Client: The target is an archaeal YokE-like PH domain-containing protein: MVKKDYKKICDEIAAISPYIRFVGVIGESGDLLAYRRRDDLVPLLNAKNTQYQFSHIAIKTDLEGFFDKNLGEIEFVWEERKKVQTISFAIKKERVWISIDKKVIRSEMLRIIDSCLPIVKKYS

The starting design is a 72-residue minibinder: MSEEEEDRQYRRNARGLRKWGLAEVAAIYQTLAEESDEEEAEANARYVQSLVDKVESIYGRMLNHPPQDVRA

Backbone model:
């Protein structure tokens, strides 16, 4: 995936739902390569904790790869938290991380996931 | 929380993340040592070293590159 694609992915994914809070492309080293954030909301994480979360994702992703030989690669991860929902996808060595309003019901979360998959595959 | 307190917590978190990552890599190495023969040892060592290098690189980036002013 080339650098100019990172922002395009963020913009395409952000357009799927008005309830998407944040879309980021996270590099192999935990660096934020591109993002799209809703301008109208109060963030849940400050800048330092945002970077800490991305660094944690990068390490966890590498460690999880130990199991790929036996289980296959992770296609997506959905976390339903008490204050937010998140979805992440793998694109080669990068990860797309998506923050979504907690109030979104699960059927709509599945629609968002299904809409993301062809976008992710296009850039894989 | 003051910016100084945030910086101290960020550095603590970076050290904690490194410690956790290296402990997980050590567990992987132990598992590989138990499941593999001597012919696989060099490949396993290279793989484990690559994971160590990743953990150290991520840790170094956290400490040496100020976070972007981006808030999720």

Where does it sit?

Consultant: Its two helices lie along the target's helical stretch from Ala47 to Lys69, and its tail reaches target Phe22 and Trp97. All structures and outcomes here are computed predictions, untested by experiment.

Client: Binder Glu24 rests against target Leu63. Does Glu24 to Asn do anything to binding at all?

Consultant: Yes, it strengthens predicted binding and is carried forward. Asn24 still meets Leu63, and binder Ser57 gains a hydrogen bond to target Ser29. A neutral amide may suit the leucine better than a charge does.

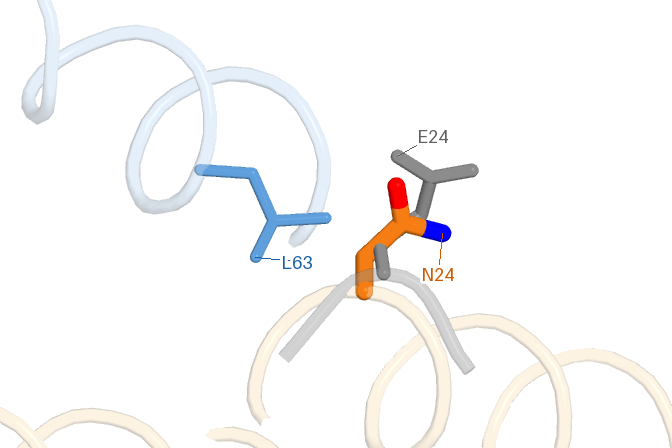
Glu24 to Asn beside target Leu63, with the old side chain gray, the new one orange and target residues blue. Throughout, dashed lines are the polar contacts of just the one model drawn; some don't hold up in repeat predictions, and the text doesn't count them.

Client: Leu17 contacts target Tyr52, Ser55, His56 and Ile59, while Gly21 grazes Ile59 and Leu63. Does Leu17 to Val with Gly21 to Asn improve or spoil binding?

Consultant: It is predicted to spoil it badly compared with the best design so far. Val17 reaches only Tyr52, Asn21 presses on Ile59 and Leu63, and binder Trp20 loses target His56, Ile59 and Lys60. Lost reach, crowding or both could be responsible.

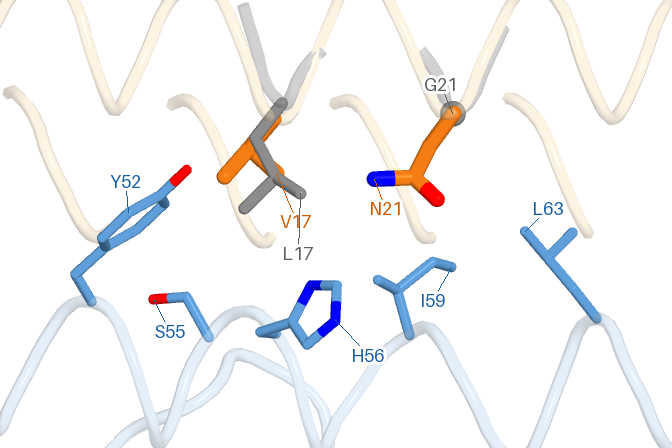
Leu17 to Val and Gly21 to Asn, with target Tyr52, Ser55, His56, Ile59 and Leu63.

Client: Ile58 touches target Ser29, Ser55, Ala58 and Ile59; the binder's own Leu63 has no steady contact. Is the binder improved by Ile58 to Val with Leu63 to Met?

Consultant: It appears so in the predictions, and both are kept. Val58 gives up target Ala58, which binder Lys54 picks up while trading its salt bridge to target Glu28 for a backbone hydrogen bond. Met63 stays off the target. Valine may leave Lys54 room, but neither mutation is isolated.

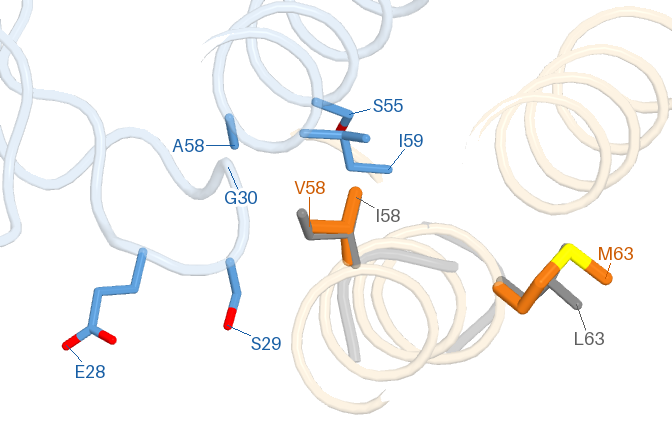
Ile58 to Val and Leu63 to Met, with target Glu28, Ser29, Ser55, Ala58 and Ile59.

Client: Tyr47 skims target Asp62, Gly65 and Phe66. Does Tyr47 to Phe disrupt association?

Consultant: No, modelled association is about the same, so Tyr47 stays. Phe47 settles against Gly65 and Phe66, and binder Leu51 reaches target Leu63. The hydroxyl seems to matter little.

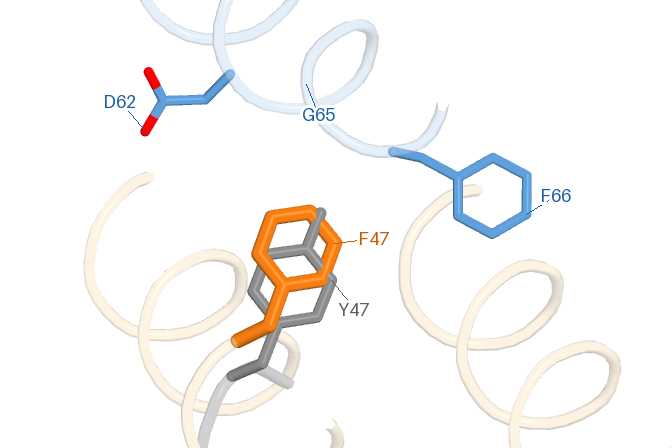
Tyr47 to Phe, with target Asp62, Gly65 and Phe66.

Client: Ala72 nestles against target Phe22 and Trp97, its backbone hydrogen bonding to Arg21, Leu44 and Thr50. Would Ala72 to Gly make the binder better?

Consultant: Probably not; the prediction looks worse. Gly72 loses the aromatic contacts and the Leu44 bond. Alanine's methyl likely seats the tail against those rings.

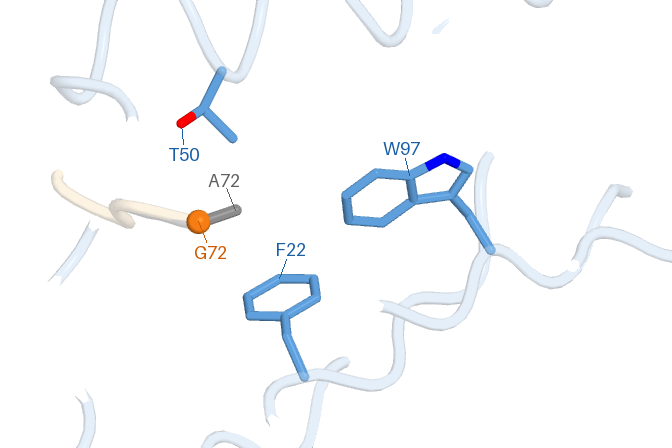
Ala72 to Gly, with target Phe22, Thr50 and Trp97.

Client: Pro67 lies against target Lys48 and Gln51. Rate Pro67 to Arg, together with Ala72 to Gly, as positive, negative or null for affinity.

Consultant: Strongly negative, by prediction. Arg67 loses Gln51 and brings a like charge near Lys48, while Gly72 holds only target Thr50. The drop exceeds that for Gly72 alone, so replacing proline probably adds harm, through lost packing and perhaps repulsion.

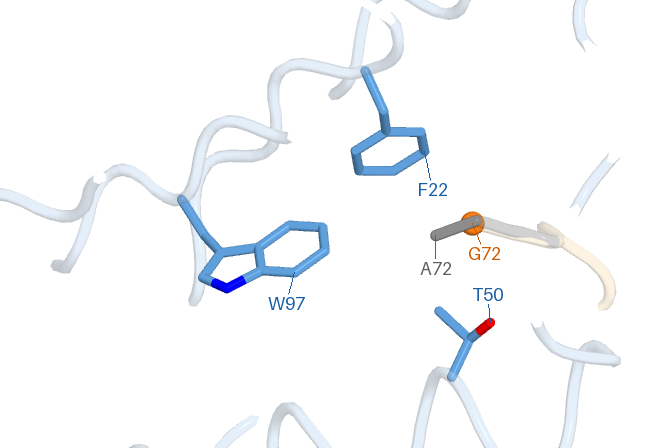
Ala72 to Gly in this candidate, with target Phe22, Thr50 and Trp97.

Client: Asp37, in the binder's connecting loop, has no steady target contact. Does Asp37 to Gly affect binding at all?

Consultant: Yes, it strengthens predicted binding and joins the best design so far. Gly37 makes no steady contact either, so the contacts don't explain this. Glycine might ease the turn between the helices.

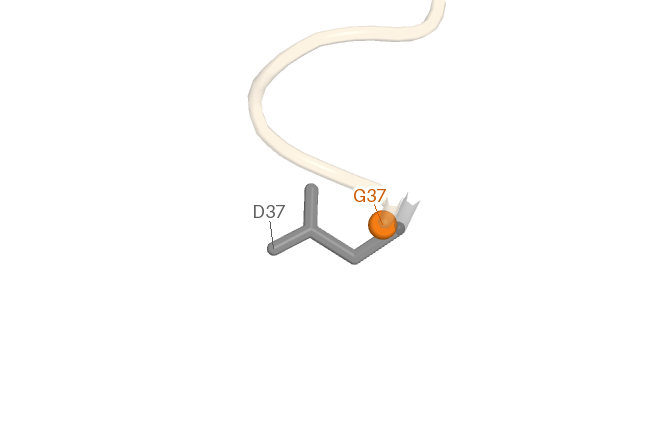
Asp37 to Gly, with no target residue close enough to draw.

Client: Binder His65 is another loop residue without a lasting partner. Does His65 to Thr tend to improve or spoil binding?

Consultant: It seems to do neither in the predictions, so His65 remains. Thr65 also stays free of the target, which may be why.

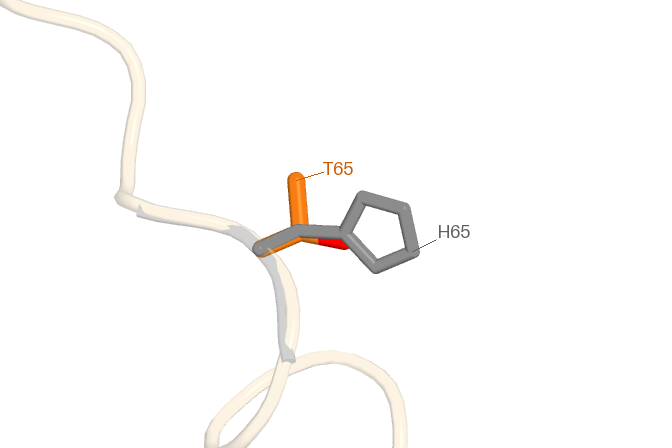
His65 to Thr, with no target residue in drawing range.

Client: Glu6 forms a salt bridge with target Lys48, and Leu17 sits among target Tyr52, Ser55, His56 and Ile59. Is the binder improved by Glu6 to Lys with Leu17 to Ile?

Consultant: It appears not; predicted binding worsens. Lys6 touches Lys48 without the bridge, Ile17 keeps leucine's partners, and binder Ser57 and Arg61 lose target Ser29. Charge reversal is a plausible cause, though isoleucine's branching may contribute.

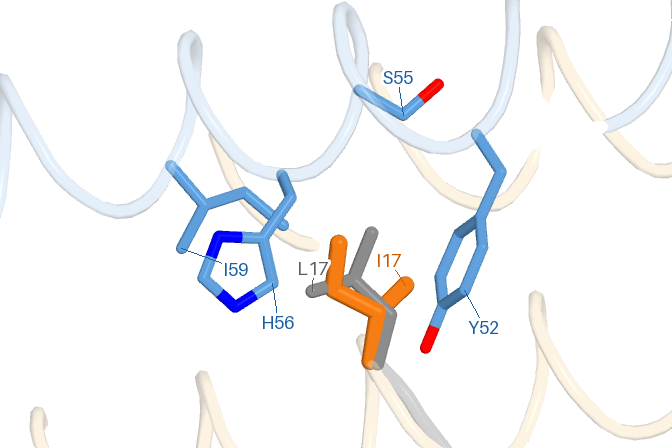
Leu17 to Ile, with target Tyr52, Ser55, His56 and Ile59.

Client: Arg71 lies along target Pro43, Asn46 and Ala47. Does Arg71 to Lys disrupt association?

Consultant: No, computed association is essentially unaffected, and Arg71 stays. Lysine covers the same residues, suggesting either long, positive side chain serves.

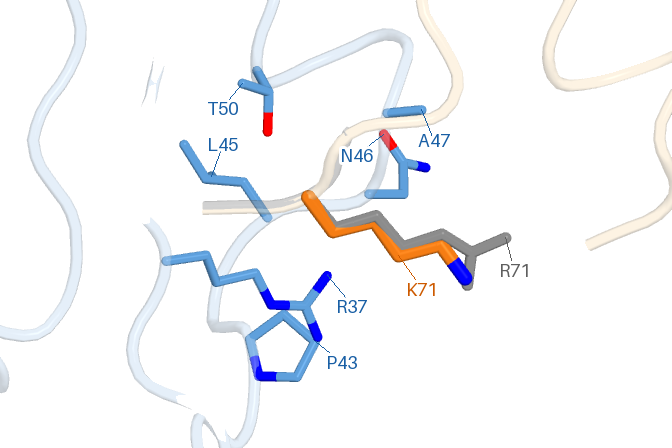
Arg71 to Lys, with target Pro43, Asn46, Ala47 and their neighbours.

Client: Gln68 hydrogen bonds to the backbone of target Leu32, and Val70 tucks against target Phe22, Leu32 and Tyr35. Would Gln68 to Ile with Val70 to His make a better binder?

Consultant: Probably not; the prediction looks far worse. Ile68 loses that bond and merely brushes target Ala47. His70 leaves Phe22 and Tyr35 for target Ala47, Thr50 and Gln51. Its hydrogen bond to Gln51 apparently cannot repay the combined losses.

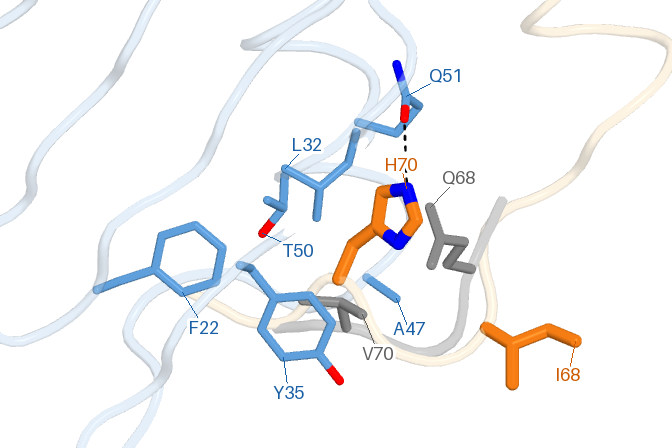
Gln68 to Ile and Val70 to His, with target Phe22, Leu32, Tyr35, Ala47, Thr50 and Gln51.

Client: Tyr10 covers target Lys48 and Gln51; Arg61 touches target Ser29 and forms a salt bridge with Asp31. How would you rate Tyr10 to Ala with Arg61 to Ile?

Consultant: Strongly negative for expected affinity. Ala10 loses Gln51, Ile61 keeps its neighbours but cannot pair charges, and binder Glu6 loses its bridge to Lys48. Both the missing ring and the missing bridges may count.

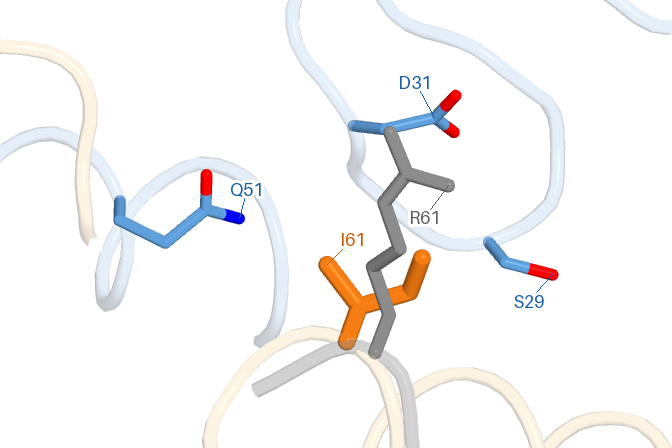
Arg61 to Ile, with target Ser29, Asp31 and Gln51.

Client: Ile28 leans on target Phe66. Does Ile28 to Arg do anything to binding?

Consultant: Yes, it weakens predicted binding. Arg28 keeps Phe66, touches target Leu63 and hydrogen bonds to its backbone. Placing a charge on this hydrophobic patch probably costs more than those contacts return.

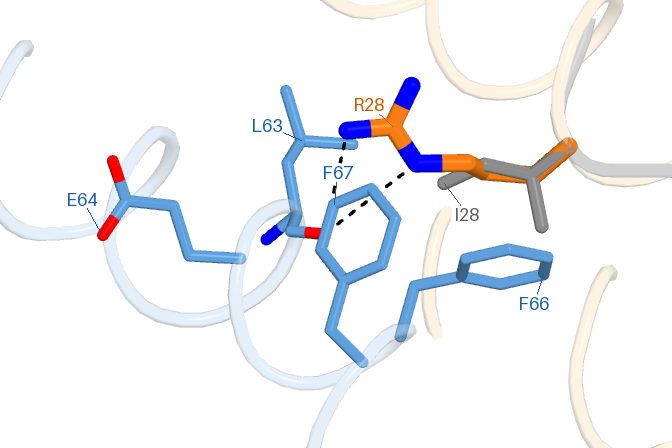
Ile28 to Arg, with target Leu63, Glu64, Phe66 and Phe67.

Client: With Tyr10 on target Lys48 and Gln51, and Gly21 just reaching target Ile59 and Leu63, does Tyr10 to Trp plus Gly21 to Ile improve or spoil binding?

Consultant: It is predicted to spoil it severely. This candidate cannot be placed reliably on the target, so there are no contacts to interpret. Crowding is one guess, since both candidates enlarging Gly21 fare badly, but neither changes it alone.

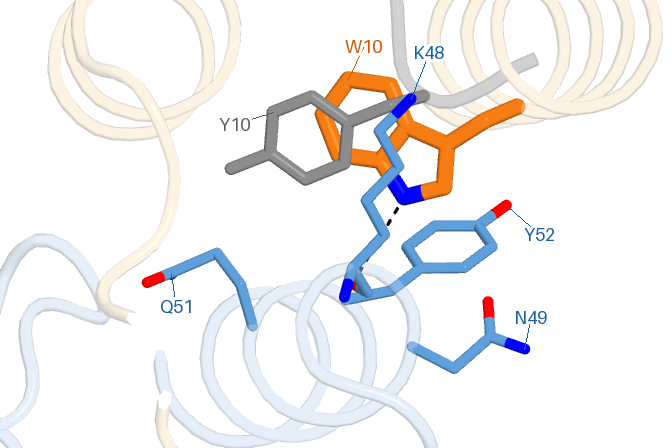
Tyr10 to Trp, with target Lys48, Asn49, Gln51 and Tyr52.

Client: Return to Pro67, against target Lys48 and Gln51. Is the binder improved by Pro67 to Asp?

Consultant: It appears not; modelled binding worsens. Asp67 makes no steady contact, and binder Glu6 loses Lys48. With neither charge helping here, proline's shape and rigidity probably matter.

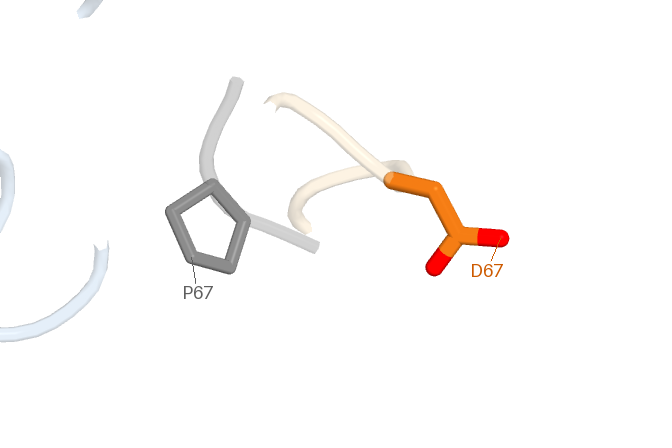
Pro67 to Asp, with the old binder laid onto the new pose and no target residue close enough to draw.

Client: Arg61 meets target Ser29 and pairs with Asp31. Does Arg61 to Lys disrupt association?

Consultant: No, predicted association holds about level, and Arg61 is retained. Lysine preserves those contacts, salt bridge included, so either positive side chain seems adequate.

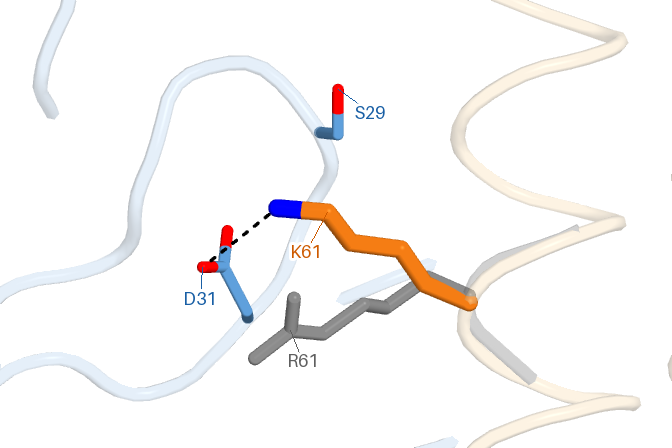
Arg61 to Lys, with target Ser29 and Asp31.

Client: Asp7 forms a salt bridge with target Lys48, and Val55 touches target Ile59. Would Asp7 to Tyr with Val55 to Leu make the binder better?

Consultant: Probably not; it is predicted to be worse. Tyr7 replaces the bridge with simple packing, Leu55 still meets Ile59, and binder Gln68 loses its bond to target Leu32. The lost charge pair is a likely cause, though leucine's bulk could contribute.

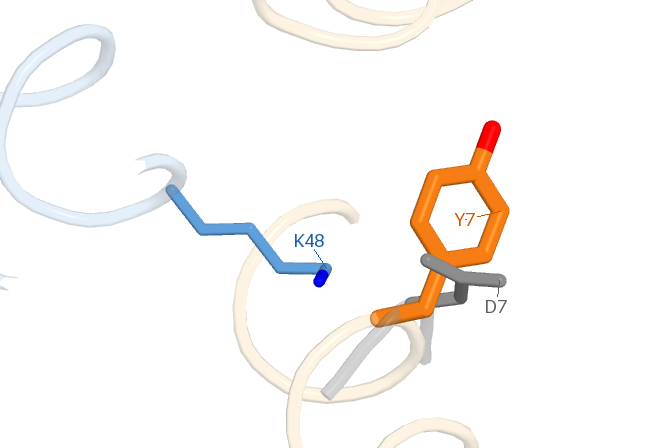
Asp7 to Tyr, with target Lys48.

Client: Which design comes out best overall?

Consultant: The one combining Glu24 to Asn, Asp37 to Gly, Ile58 to Val and Leu63 to Met. It has a confidently modelled interface and is predicted to be far better than the start: MSEEEEDRQYRRNARGLRKWGLANVAAIYQTLAEESGEEEAEANARYVQSLVDKVESVYGRMMNHPPQDVRA

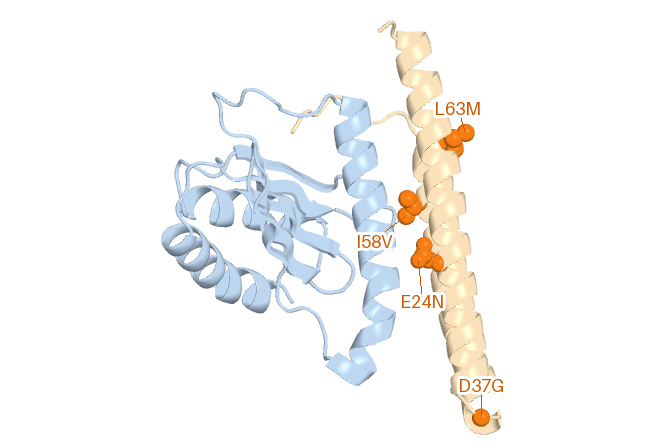
The final complex, with the target pale blue, the binder pale orange and side chains that differ from the start as orange spheres.

Client: What does this target want from a binder?

Consultant: The predictions favor a hydrophobic centre, with binder Leu17, Trp20, Ile28, Val55 and Val58 along the target surface from Tyr52 to Phe66, and neutral Asn24 beside target Leu63. Around it they favor complementary charges: acidic binder residues 6 and 7 for target Lys48, Lys54 for target Asp62, and Arg or Lys at 61 for target Asp31.

Binder Tyr10 and Pro67 cover target Lys48 and Gln51. In the tail, Gln68 supplies a hydrogen bond, position 71 accepts Arg or Lys, and compact, nonpolar Val70 and Ala72 fit the aromatic patch around target Phe22. Away from the interface, glycine is favored at binder position 37.

The predictions disfavor arginine at binder position 28, a charge in place of Pro67, and removing Ala72's methyl. Paired mutations also suggest, less certainly, that it is best to avoid enlarging Gly21, shortening Tyr10 or Leu17, putting histidine at 70, or breaking the salt bridges to target Lys48 and Asp31.